The target is a putative vesicle coat complex AP-1/AP-2/AP-4 protein from Pezizomycotina, possibly a single domain of it.

Target sequence: MSSGGGDAKLFARGKVAELRQELNSGGKKDKNYSAKKIALKKIVANMTMSNNDMIALFPDIIDCMNLPSLEIKKMCFLFLVNYSRMKPEIALKALPILVNVR

Starting minibinder: SEEEEAAERFARSFGSFESFAVIAIALDELAKRHPDDEEILEIIDEVDDLLIEYLQEGGESEEIMRQIKRKLRKLLQ

The predicted pose of the binder on its target:
């Protein structure tokens, strides 16, 4: 059927949606936040490869910042620092959240 | 639980270093957007002083970070 060029284009457009779904796939019963940790590692990896599309996940990152996990907080802050350097308005949007992080 | 509380304390301390970078970038941008607002600029100067003190203390003072957050809340009103 279809493949080749069409697959590459669909893969690129679907990456953010795939990672968003993975990030939010863990249930409220996942007290270790395993799904979130795995997804965040993938998000950070894509970010370090200069994938600017990951910025679309900013709202999802903000939702993770208060979770009681050092690993999650660190990855969320790496995301924020990286994109704030490129687009300072990200830092402004994060500021209200940061003043309430425990 | 004791483990959950310990993890929160550690995460707050660690997040404070990264928070410094984001806060500094945010304040610079805010000052650029409000170059003539003396109240905003004064609060930013006060936070800048606290951030310098925070770094001089090694980024570990919860008291200084609490003061920073208090002043940031004034900016966000």

All structures and binding outcomes here are computed predictions, not measurements.

Problem. Taking the starting binder as the reference, what happens with R to Q at position 12 and L to M at position 30?

Solution. The mutant ranks about level, so the reference stays. Neither side chain at 12, in helix 1, holds a steady target contact. In helix 2, M30 rests against target L92 as L30 does, one hydrophobic residue standing in for another.

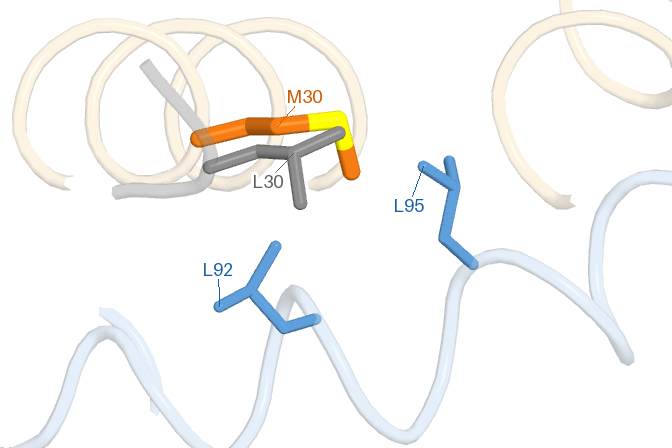
L to M at position 30 near target L92 and L95, with the old side chain gray, the new one orange and target residues blue. Only one of the repeated predictions is pictured each time, with dashes for its possible hydrogen bonds; some don't hold up in repeat predictions, and the text doesn't count them.

Problem. What about R to I at position 12 with E to S at position 18?

Solution. The ranking is essentially unchanged, and neither mutation is kept. Position 12 still makes no lasting contact. The shorter S18, in helix 2, keeps target F77 but lets go of V81, apparently at little cost.

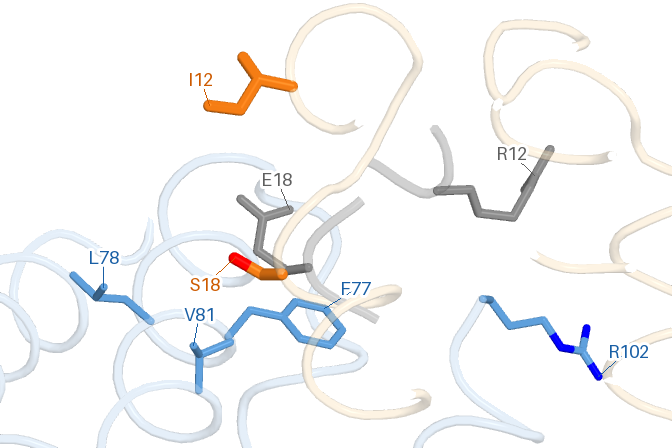
E to S at position 18 and R to I at position 12, with target F77, L78, V81 and R102.

Problem. How does S to T at position 19 fare with I to D at position 25?

Solution. This mutant ranks far lower and is discarded. In the reference, these helix 2 residues meet the target: S19 at F77, and I25 at S84, R85, P88 and A91. The mutant has no reliable predicted placement. Burying a charge in place of isoleucine is the likelier cause.

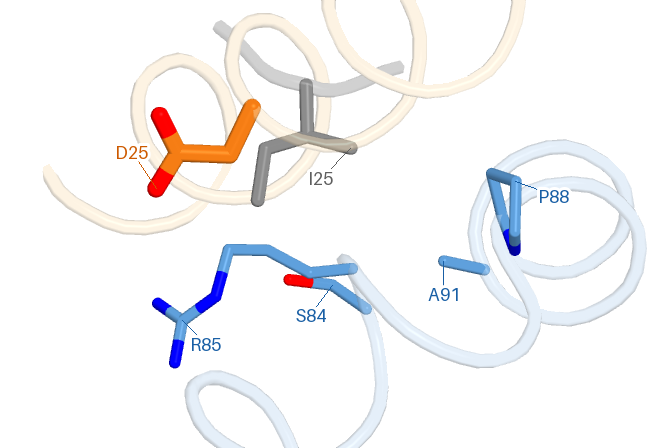
I to D at position 25, with target S84, R85, P88 and A91.

Problem. What follows from E to L at position 8 and I to N at position 25?

Solution. Again the rank is far lower, and the reference stands. No dependable binding arrangement emerges. E8 in helix 1 only grazes target R102, so suspicion falls on position 25, where even an uncharged polar group may be a poor substitute for hydrophobic packing.

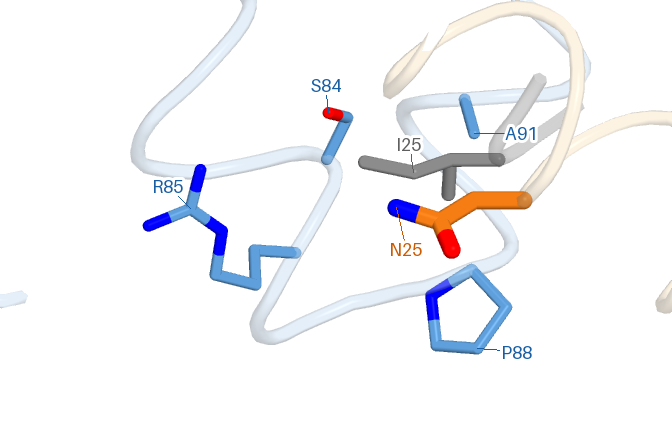
I to N at position 25, with target S84, R85, P88 and A91.

Problem. What is the effect of E to R at position 8 and V to F at position 22?

Solution. The pair ranks far lower and is dropped. V22 in helix 2 nestles among target L80, V81, A91 and L98, whereas the mutant's placement is uncertain. An aromatic ring is plausibly too bulky for this pocket.

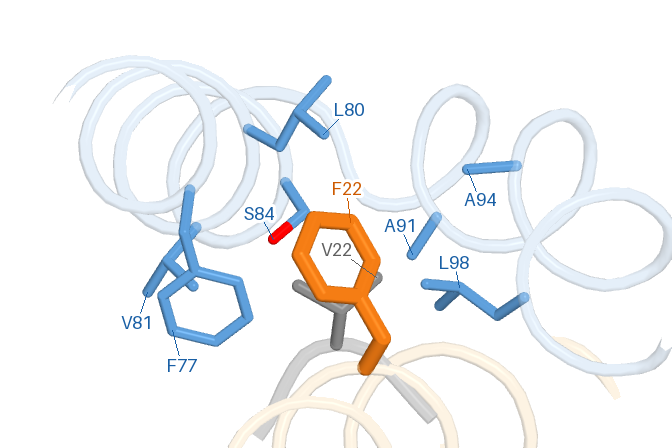
V to F at position 22, with target F77, L80, V81, S84, A91, A94 and L98.

Problem. Where do S to T at position 13 and A to E at position 21 leave the design?

Solution. It ranks higher and becomes the reference. A21 in helix 2 hardly reaches target V81, but E21 lies against it and forms a salt bridge with target R85. That charge pairing probably helps, since position 13 in helix 1 has no steady contact before or after.

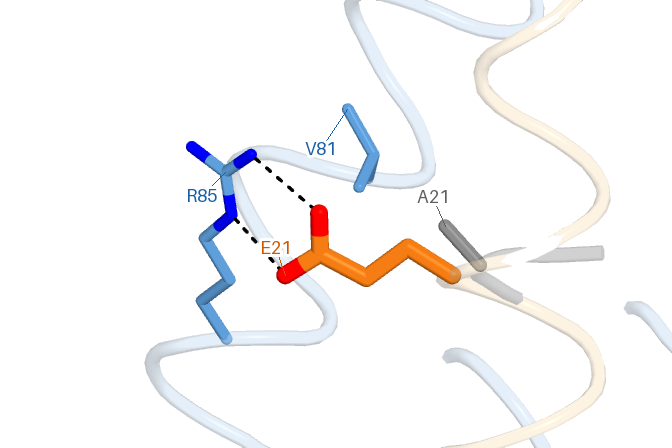
A to E at position 21, with target V81 and R85.

Problem. What about E to R at position 21 with R to L at position 33?

Solution. The mutant ranks lower and is set aside. R21 still touches target V81 but brings a positive charge close to target R85. Further along helix 2, L33 gives up arginine's salt bridge with target E89 and most of its contact with L92. Either electrostatic change could contribute.

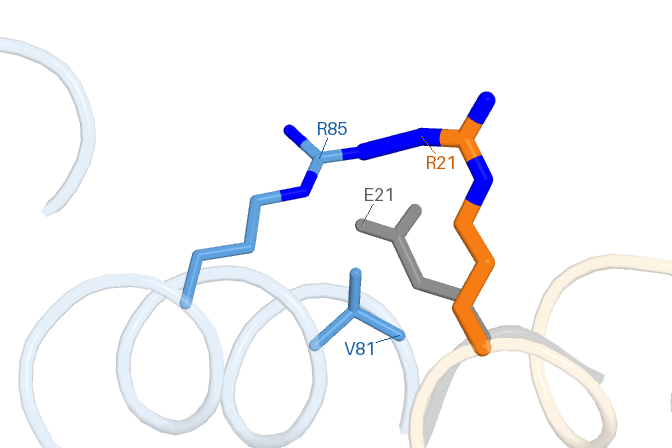
E to R at position 21, with target V81 and R85.

Problem. How does F to E at position 10 fare with V to I at position 22?

Solution. The design ranks higher, and both mutations carry forward. In helix 1, E10 meets target L70, where the reference's F10 has no steady contact. I22 keeps valine's partners and adds target F77, which binder S19 releases. One extra carbon may fill the pocket without the crowding suspected for phenylalanine.

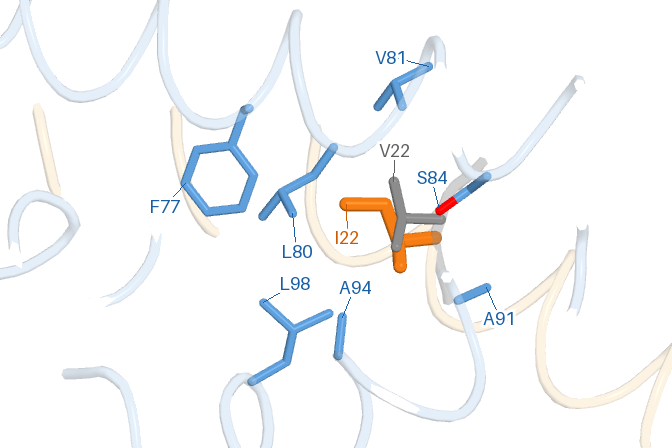
V to I at position 22, with target F77, L80, V81, S84, A91, A94 and L98.

Problem. What comes of I to D at position 25 and E to Y at position 29?

Solution. They rank far lower, leaving the reference in place. D25 loses target P88 and only brushes S84, R85 and A91. Y29 in helix 2 adds target E89 to its contacts with P88 and L92, and binder E10 pairs with target K74, but binder I22, A26 and R33 each lose a contact. Removing I25 is again the likely problem.

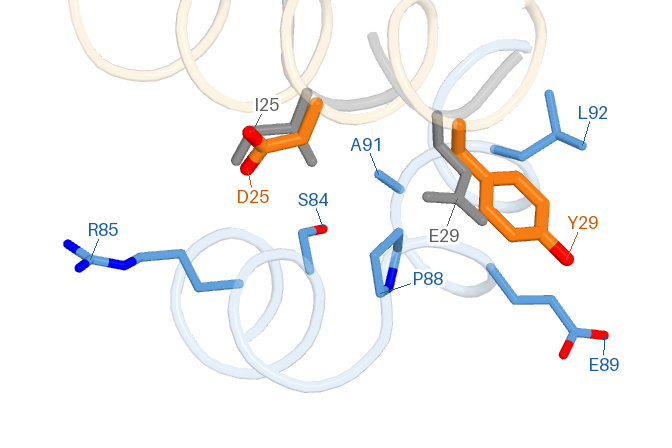
I to D at position 25 and E to Y at position 29, with target S84, R85, P88, E89, A91 and L92.

Problem. What happens with S to V at position 19 and G to A at position 59?

Solution. A higher rank makes this mutant the reference. S19 only skims target F77 and L98, while V19 presses against both, a sensible match for that hydrophobic surface. Binder E21 gains contact with target V81 as I22 releases F77. Position 59 is in a loop without steady target contact, though it could still contribute.

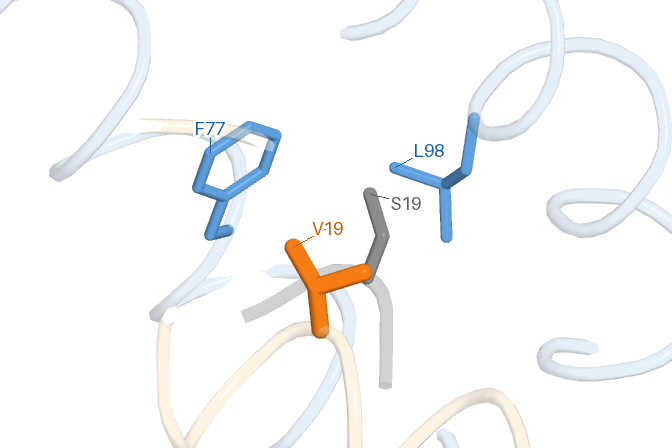
S to V at position 19, with target F77 and L98.

Problem. What about A to S at position 26 with L to A at position 72?

Solution. The mutant ranks far lower and is not kept. A26 in helix 2 sits on target A91, L92 and L95, whereas S26 meets P88 and L92. In helix 4, A72 loses leucine's contact with target V99 and scarcely reaches L95. The binder shifts, its F14 moving from target L98 to L70, K73 and K74. Added polarity and lost bulk may both undermine the hydrophobic fit.

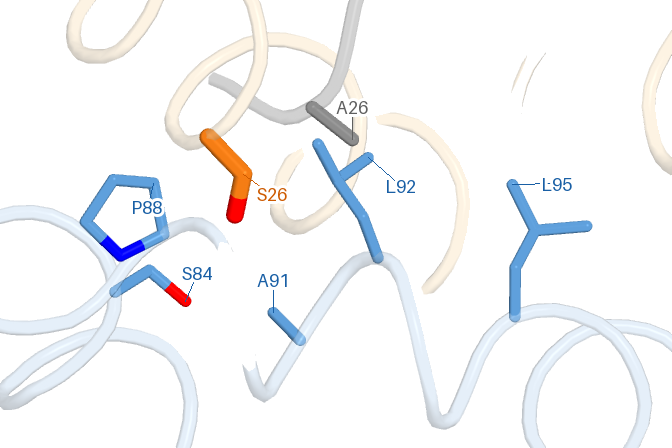
A to S at position 26, with target S84, P88, A91, L92 and L95.

Problem. What is the effect of R to Q at position 33 and E to T at position 62?

Solution. This pair ranks higher and is adopted. Q33 has less contact with target L92 than R33, and position 62 in helix 4 has no steady contact either way. Binder R73 gains a hydrogen bond to target N100, but binder E29 nears the like-charged target E89. These contacts do not clearly explain the gain.

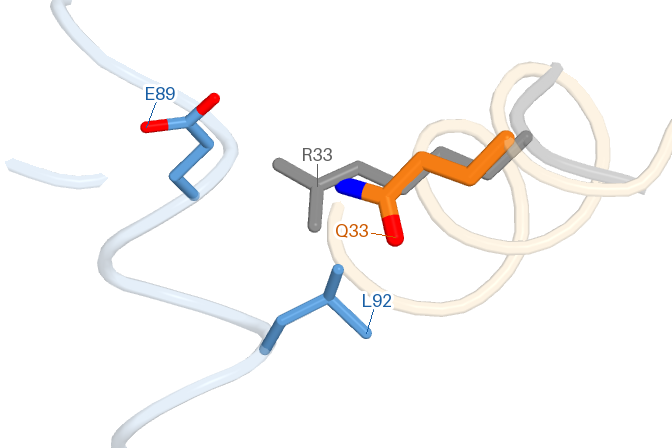
R to Q at position 33, with target E89 and L92.

Problem. How does F to L at position 14 fare with L to F at position 72?

Solution. It ranks far lower, so the reference holds. F14 in helix 1 covers target L98 and V99, but L14 has no lasting contact. F72 keeps target L95 and trades V99 for L92. The binder shifts, and its R12 and T13 lose contacts. Shape seems to matter here, since all the exchanged residues are hydrophobic.

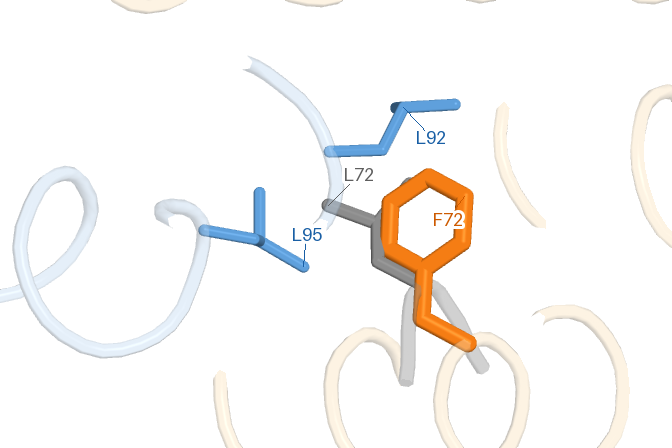
L to F at position 72, with target L92 and L95 and the old binder overlaid on the new pose.

Problem. What follows from R to F at position 12 and T to V at position 13?

Solution. The rank is far lower, and both are rejected. In the current reference, R12 touches target L70, near the like-charged K74, and T13 touches target K73 and F77. The mutant binds in a different arrangement, with F12 on target R102 and V13 without steady contact. Position 12 tolerates Q and I in the starting design, so the ring or the loss of threonine's hydroxyl may be responsible.

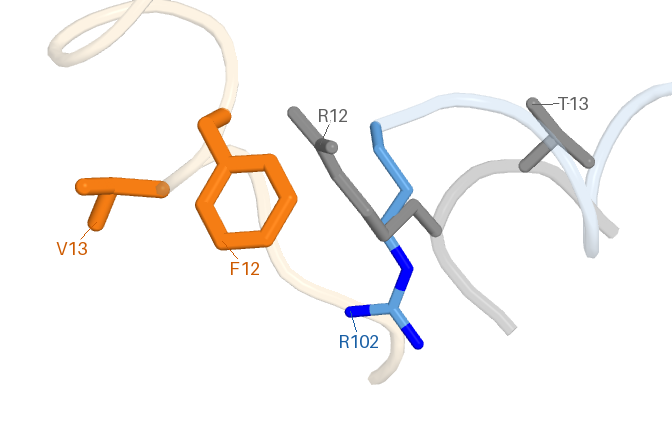
R to F at position 12 and T to V at position 13, with target R102 and the old binder overlaid on the new pose.

Problem. What about K to I at position 69 with L to W at position 76?

Solution. These helix 4 mutations rank lower and are dropped. I69 leans on target V99, which K69 only grazes, and W76 retains leucine's contacts with target L95 and P96. Binder I22 and E29 gain contacts, but T13, F14 and A26 each lose one, perhaps because the large ring disturbs the fit.

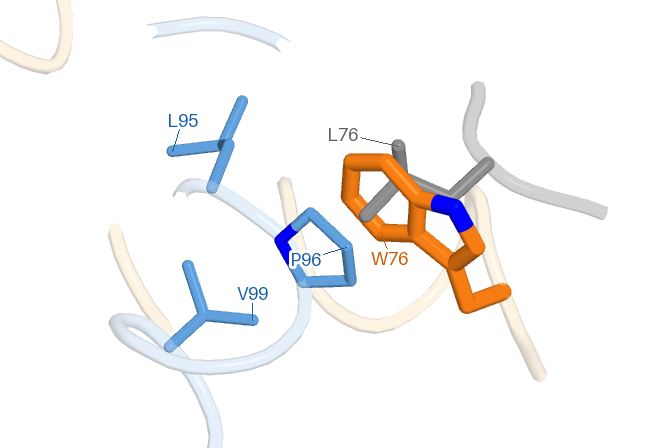
L to W at position 76, with target L95, P96 and V99.

Problem. What happens with S to K at position 16 and I to P at position 25?

Solution. The mutant ranks far lower and is discarded. Position 16, in a loop, loses its faint contact with target F77. Of isoleucine's partners, P25 keeps only target R85, and the binder shifts, pulling its R12 and T13 away. Proline probably both removes packing and distorts helix 2.

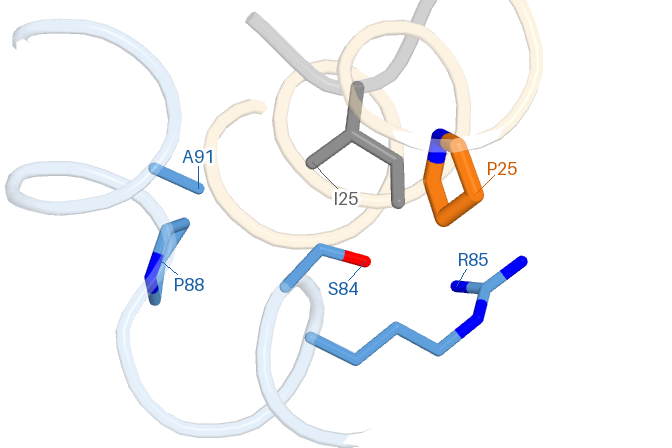
I to P at position 25, with target S84, R85, P88 and A91.

Problem. How does D to G at position 36 fare with K to R at position 69?

Solution. It ranks lower, and the reference remains. Unlike K69, R69 rests firmly on target V99 and hydrogen-bonds to the backbone of V99 and V101. However, binder R12 loses target L70, and binder V19 loses L98. Position 36 has no steady contact, but glycine might loosen its loop. New hydrogen bonds do not guarantee a higher rank.

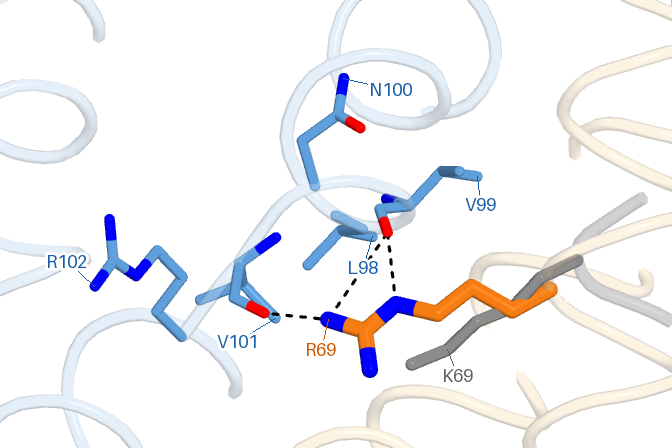
K to R at position 69, with target L98, V99, N100, V101 and R102.

The best design is the reference established by the mutations at 33 and 62. It ranks far higher than the start, has a confidently predicted interface, and carries the new residues E10, T13, V19, E21, I22, Q33, A59 and T62.

Final sequence: SEEEEAAEREARTFGSFEVFEIIAIALDELAKQHPDDEEILEIIDEVDDLLIEYLQEGAESTEIMRQIKRKLRKLLQ

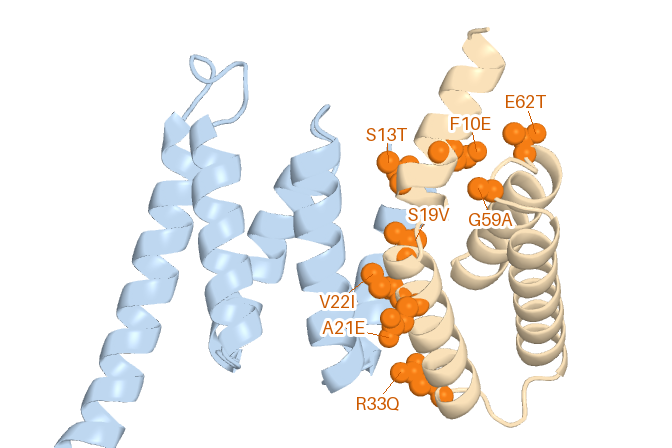
The final complex, with the target pale blue, the binder pale orange and side chains that differ from the start as orange spheres.

The predictions favor a closely fitted hydrophobic face on binder helix 2, though paired mutations make each position's role an inference. That face has valine at 19 against target F77 and L98, isoleucine at 22 among target L80, V81, A91 and L98, isoleucine at 25 over target S84, R85, P88 and A91, and a small alanine at 26. Binder F14, L72 and L76 cover the target patch of L95, P96, L98 and V99. At the edges, the favored design has T13 beside target K73 and F77, an acidic residue at 21 facing target R85, and R73 hydrogen-bonding to target V99 and N100.

The predictions argue against polar residues or proline at 25, a positive charge at 21, serine at 26, shrinking 14 or 72, and aromatic rings at 22, 72 or 76.